Side-chain replacements in an antibody against a carrier domain-containing protein

Our target was a carrier domain-containing protein from Persicobacteraceae, or possibly one domain of it: MSPYYEKIKSILVGLKVAEDTIRPEADLINDLGLSSVDVVDLIFSIEAAYDLKIPEEEIHNLLTIKDLEAYIKNNVSLYHREH

We started from this antibody Fv, with its heavy (H:) and light (L:) chains each numbered sequentially and target residues left unprefixed: VH: QVQLPESGPRLVKPSETLSLTCSVSGESISSDDYLWTWIRQHPGKGLEWIGNIHDDGTPNYSPSLKTRLTISIDTSKNQFYLRLNSATAADTAVYYCARLGVDYDSSTGPTAPDVVWGQGTTVTVSS VL: DIVMTQSPLSLPVTPGEPASISCRSSQSLLFSDGYSPLDWYLQKPGQSPQLLIYLASNRYSGVPDRFSGSGSGTYFTLKISRVEAEDVGVYYCMQALQGPLTFGQGTKVEIK

Folding the sequences together gives this model.
């Protein structure tokens, strides 16, 4: 699993998501049961962890954990990419 | 050492698909986490990032080209590819592949980048 | 997208004299660790681009020490202390803070 996936998983566990429901294809709302507020908290935690600003129009396209992981991988600085 | 020759048709008809191959030699494209990158340069103009692909197949596309663009990778052939559908004269350019890589270490900070460019291949889109 | 703006776009120089190129970004490139991911490339006539300076001020391997970079945040400068004939070409700044990677328009340096 990528370090981006593991960070997302860590944040979700902190939001009280059951660890056994956390999978790359899991839908944030429908599978993980996140409220709108939980999604906002998740986004803020990601932005803080990676020094990113995620445009609001992009948030609507981030439906699964895999979507979040791909977004982070593609938007972090070239100089701050993790392996 | 590492070389990234580009290959593919140099003349593409309008509305057809522009297809290029970057062949990586001197190193396996799966050995490190690099950005396998396409960059183009229109005649008399500057450099434009088109997109990249990670070794795990995760692509990243320029927003202006995203609807027409596919970048793919075949680690068994040590190659990555560019497909740009519905070509127009505006896609006439020199196309470069590049390998971009930097490791980050929280204790020492970012290191010098590991950057390799191909020699470039000119693609003309014309009837 | 982060827009990168270079000045001047054309820079005729006399060999042996200094040259200076500036680059501005539409938003701060300052990362939380204090670095600014701003790179400088030179494209010599008929060649692929080559990296000169990374993270605003670090010379890439094999780059002569007559090249220096400075700046942070939104404003960056590349300086050549004594221009040589082999320094002609187009200089590009590139931001590597976030995707999509974006380049300045280029500065054409040529002998006058």

Every structure and every change in binding described here was computed, not measured.

The first mutant combined H:D56->E, L:F31->N and L:A96->L. The aspartate had formed a salt bridge with K73, and the phenylalanine had rested against D51 and H80. The alanine had touched L78 and Y79 while its backbone hydrogen-bonded to S77 and L78. With these replacements, the binder was predicted to hold the target far less firmly. It could not be placed reliably on the target, so we had no new contacts to read and could not single out a cause.

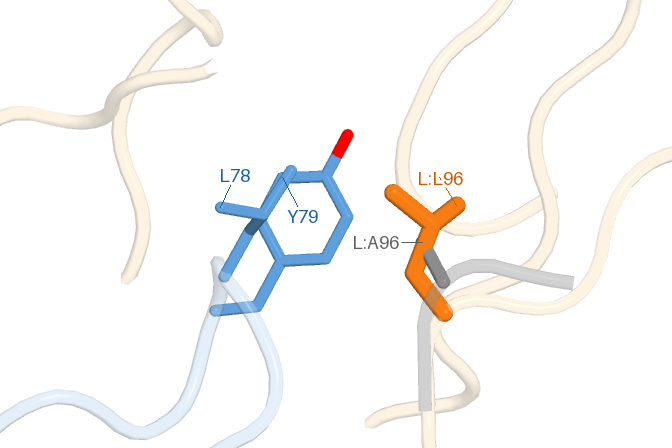
L:A96->L beside target L78 and Y79, with the old side chain in gray, the new one in orange and the target's residues in blue. Each close-up shows one of several predicted models, with close polar atoms joined by dashes; only those that persist from model to model count as bonds in the text.

Back on the starting design, H:H54->I replaced a histidine that had touched K73 and hydrogen-bonded to N74 and R81. Should it be adopted, the prediction said, the target would be held more tightly, and this became the best design so far. Isoleucine kept the K73 contact without those hydrogen bonds. Meanwhile H:N52 bonded to N74, H:N60 bonded to N75 and H:L35 reached L78, although H:V102 left L78 and L:A96 lost its bond to S77. A nonpolar side chain may have suited the hydrocarbon stem of K73 while neighbors took over the polar work.

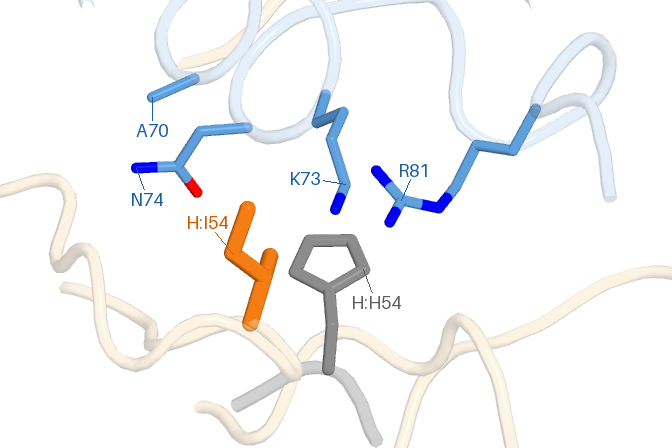
H:H54->I with target A70, K73, N74 and R81.

Next came H:Y104->S with L:F31->I. The tyrosine had lain against H80, and the phenylalanine against Y50, D51, S77 and H80. This mutant was classed as reducing predicted affinity. Serine touched H83 instead, isoleucine kept only D51, and the salt bridge from H:D56 to K73 disappeared. The smaller side chains probably could not cover what the rings had covered, though neither was tested alone.

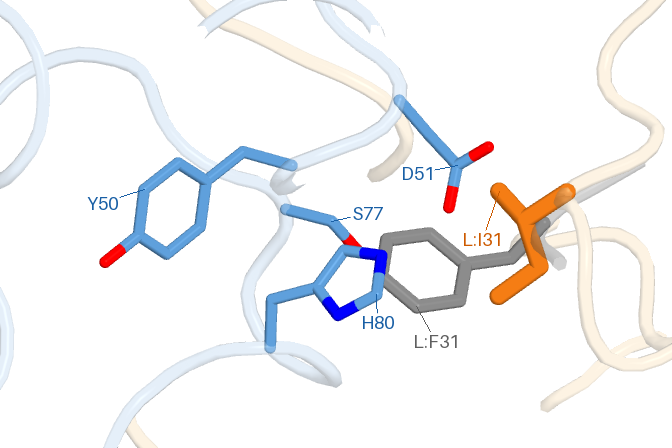
L:F31->I with target Y50, D51, S77 and H80.

L:Q98->T changed a glutamine that had leaned on L52 and K53 and hydrogen-bonded to the K53 backbone. With threonine there, the binder was expected to grip the target much less firmly. The new residue bonded to the backbone of N75 instead, while H:N60 lost its bond to N75 and H:K66 its salt bridge with E58. Threonine is polar too, but it was probably too short to reach the glutamine's partners.

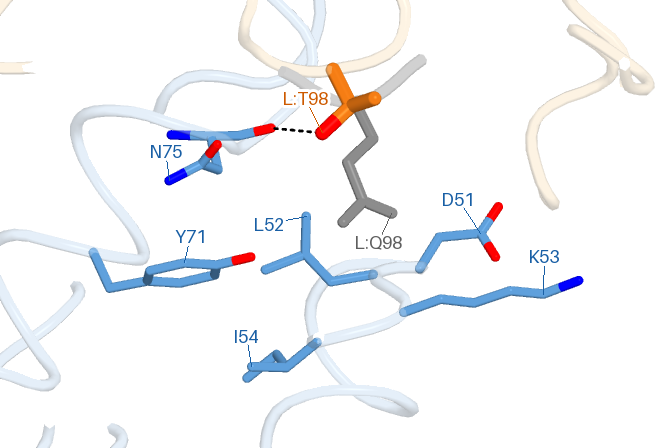
L:Q98->T among target D51, L52, K53, I54, Y71 and N75.

Then came L:A96->F, at the alanine that nestled against L78 and Y79 and shared a backbone hydrogen bond with L78. Were it adopted, the computed hold on the target would be far weaker. No dependable model of the complex emerged. The likeliest reading was that a ring could not fit where the two backbones came so close.

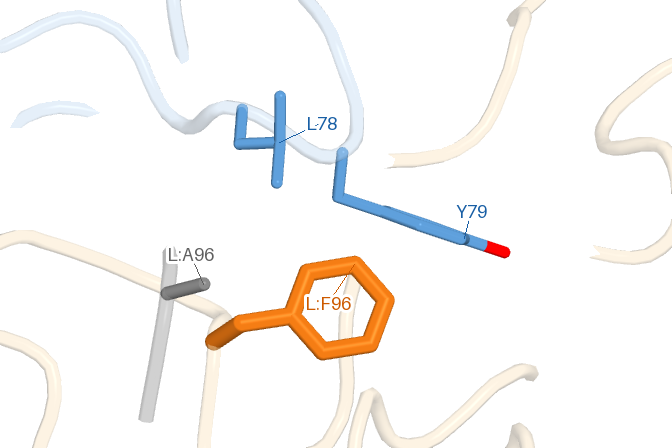
L:A96->F beside target L78 and Y79.

Next door, L:L97->Y replaced a leucine whose backbone had paired with that of S77. The prediction classed this mutant as affinity-reducing. Tyrosine touched D51 and hydrogen-bonded to its backbone, but the S77 pairing was gone, as was the bond from L:D33 to H80. Accommodating the ring may have pulled the loop out of register, at a cost the new contacts did not repay.

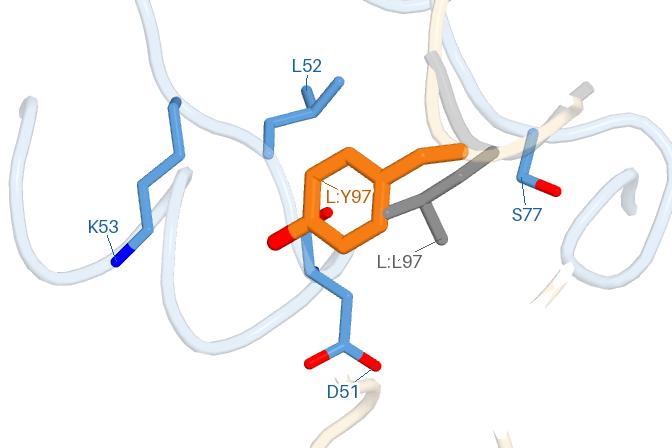
L:L97->Y with target D51, L52, K53 and S77.

The following mutant paired H:V102->S with L:S32->H. The valine had touched Y79, and the light-chain serine had hydrogen-bonded to D51 through both backbone and side chain. With this pair, the binder was modelled as holding the target more firmly, and both were carried into the best design so far. The new serine still touched Y79, while histidine kept the bonds to D51 and also pressed against it. That added surface may have helped, but we could not divide the credit. The gain came despite H:K66 losing its salt bridge with E58 and L:Q98 no longer resting on K53.

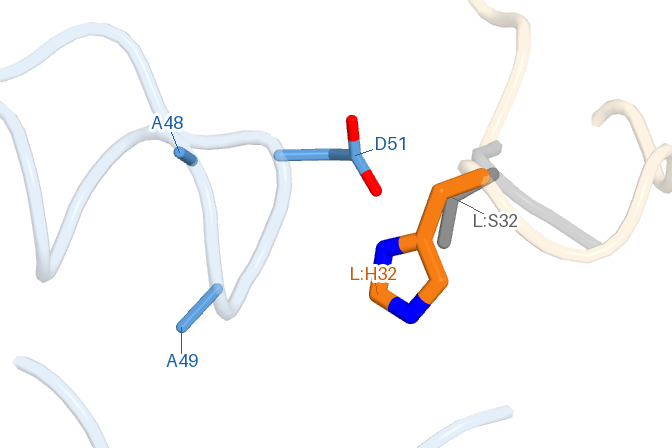
L:S32->H near target A48, A49 and D51.

H:P110->L exchanged a proline that had sat against Y79. Should it be adopted, the target was expected to be held about equally tightly, and it was not kept. Leucine found no lasting partner. Elsewhere, H:D33 traded H83 for a salt bridge with R81, and H:S102 bonded to the L78 backbone as H:L35 left that residue. These shifts may have roughly cancelled out.

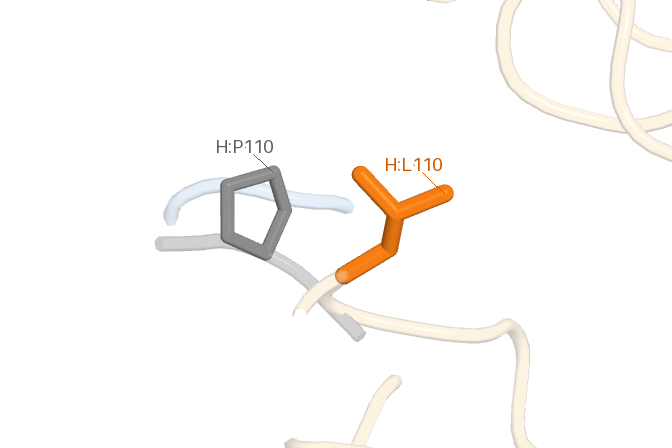
H:P110->L, with the old binder laid onto the new pose and no target residue close enough to draw.

L:H32->A and L:A96->I came together, changing the histidine bonded to D51 and the alanine beside L78 and Y79. This mutant's computed classification was strongly affinity-reducing. The new alanine only grazed D51. Isoleucine still touched L78 and Y79, but its backbone bonded to S77 instead of L78. Either change could have mattered, and crowding at L:96 would fit the earlier results with leucine and phenylalanine.

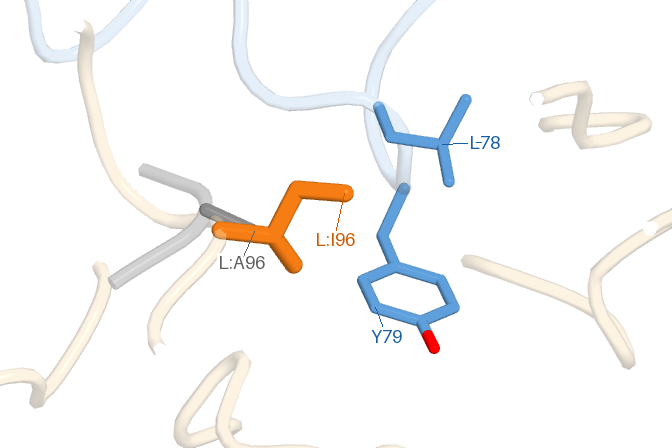
L:A96->I beside target L78 and Y79.

L:P100->S altered a proline that had only brushed N75. With serine, the binder was predicted to hold the target less firmly. The new residue made no consistent contact, while L:F31 slipped off Y50 and L:D33 stopped resting on H80. So faint an original contact hardly explained the loss; perhaps proline's rigidity had helped shape the loop.

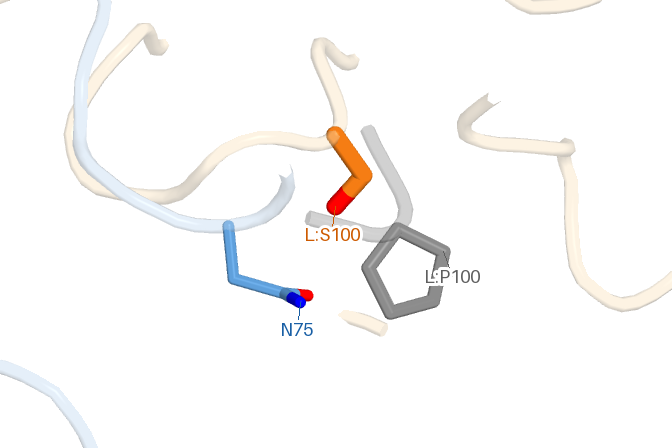
L:P100->S near target N75.

H:P59->N and L:Q27->E changed residues that had just skimmed N74 and K53, respectively. Were they adopted, the modelled hold would be about as tight as before, and the best design so far stayed unchanged. Asparagine remained at the fringe of N74, while glutamate formed a salt bridge with K53. A charge pair at an interface's edge competes with water, which may be why it brought no evident benefit.

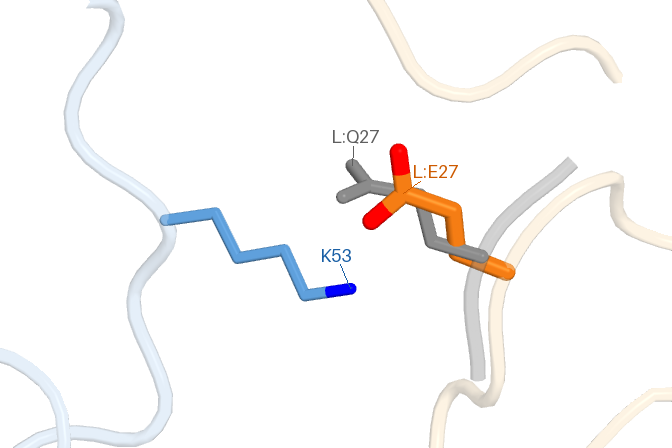
L:Q27->E beside target K53.

L:L55->R replaced another of the side chains lying against Y79. This mutant was classed as sharply reducing predicted affinity. Arginine still touched Y79, but across the interface H:L35 lost L78, and H:D33 moved from H83 to Y4 and R81. A long, charged side chain beside the tyrosine ring probably disturbed how the target sat between the chains.

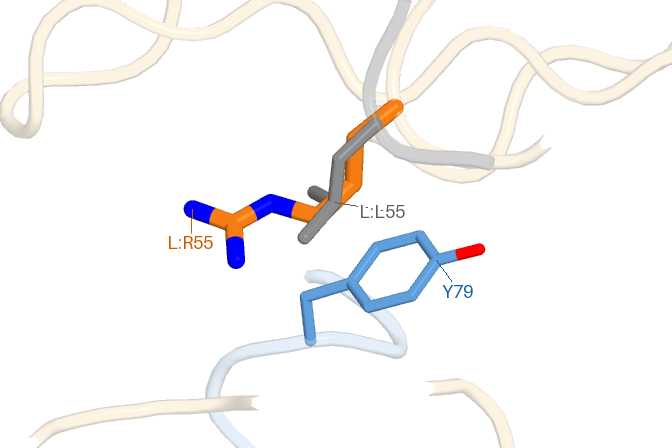
L:L55->R beside target Y79.

Another mutant combined H:L35->V, H:I54->L and H:P59->E. The leucine had touched L78 and R81, the isoleucine had touched K73, and the proline had scarcely reached N74. With these replacements, the binder was expected to hold the target more firmly, and all three entered the best design so far. Valine kept L78 and R81, the new leucine lay against R81 rather than K73, and glutamate bonded to N74 through its backbone. Removing proline may have freed that backbone, or the nonpolar pair may have fitted R81 better; their contributions were not separated.

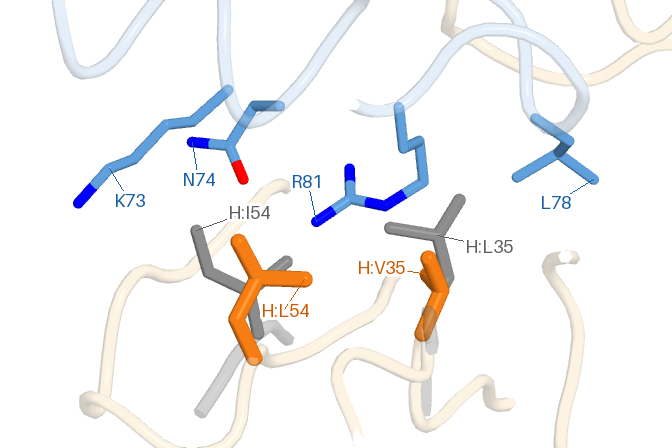
H:L35->V and H:I54->L with target K73, N74, L78 and R81.

Then came H:T58->L, L:H32->S and L:P37->K. The threonine had lightly brushed K73 and N74, the histidine had bonded to and pressed on D51, and the proline had lain against Y79. Should this set be adopted, the prediction ran, the target would be held far more weakly. Leucine settled against A70, K73 and N74, and serine kept only the hydrogen bonds to D51. Lysine touched Y79, but H:Y104 no longer did. Because serine had served in earlier designs, a positive charge beside Y79 was again a plausible suspect, though an unproven one.

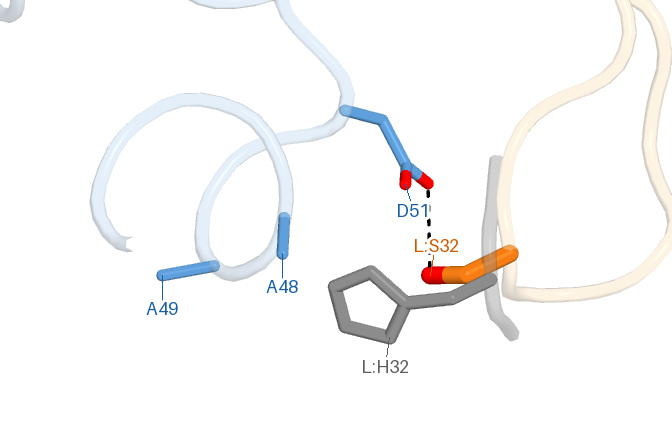
L:H32->S near target A48, A49 and D51.

H:D103->W was paired with L:F31->Y. The aspartate had made only glancing contact with Y79 and H83, while the phenylalanine had rested on Y50, D51 and H80. The prediction classed this mutant as strongly affinity-reducing. It gave no trustworthy bound arrangement, so contacts could not tell us whether the tryptophan's bulk, the tyrosine's hydroxyl or both were responsible.

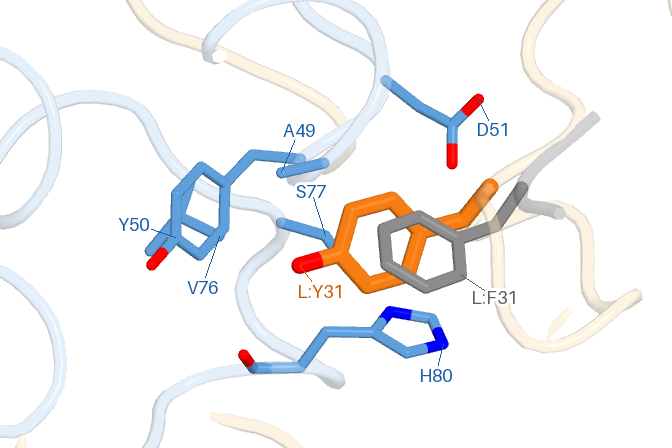
L:F31->Y, with the mutant laid onto the earlier design's pose, among target A49, Y50, D51, V76, S77 and H80.

The best design overall therefore carried H:L35->V, H:H54->L (by way of isoleucine), H:P59->E, H:V102->S and L:S32->H. Its interface was modelled with confidence, and its predicted binding was far better than that of the starting design.

Its sequence was: VH: QVQLPESGPRLVKPSETLSLTCSVSGESISSDDYVWTWIRQHPGKGLEWIGNILDDGTENYSPSLKTRLTISIDTSKNQFYLRLNSATAADTAVYYCARLGSDYDSSTGPTAPDVVWGQGTTVTVSS VL: DIVMTQSPLSLPVTPGEPASISCRSSQSLLFHDGYSPLDWYLQKPGQSPQLLIYLASNRYSGVPDRFSGSGSGTYFTLKISRVEAEDVGVYYCMQALQGPLTFGQGTKVEIK

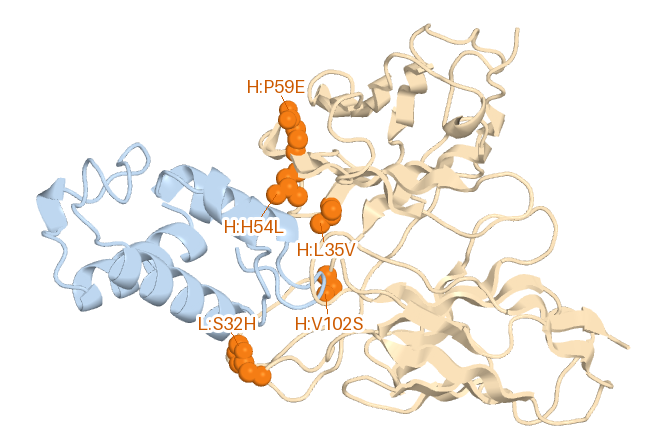
The whole final complex, with the target in pale blue, the binder in pale orange and the side chains that differ from the start as orange spheres.

So what did this target want from a binder? The predictions favored a close fit around its C-terminal loop, especially L78 and Y79. Y79 sat among the nonpolar and aromatic side chains of L:P37, L:Y54, L:L55, H:Y104, H:P110 and H:P113, with a hydrogen bond to L:D39. The backbones of L:A96, L:L97, L:G99 and H:S102 paired with the target's own. Along that light-chain loop, the predictions preferred a small alanine at L:96, leucine at L:97, a long polar glutamine at L:98 and proline at L:100.

Around this core, the favored designs kept the rings of L:F31 and H:Y104 near H80 and the acid H:D56 opposite K73, and had an aliphatic side chain at H:54. They also carried histidine at L:32 against D51, valine at H:35, glutamate at H:59 and serine at H:102, though each of these was favored only in combination. The predictions argued against bulk at L:96, a shorter side chain at L:98 and long, positively charged residues beside Y79. Extra contacts at the edge offered no assurance of tighter predicted binding, particularly when the fit around that loop was disturbed.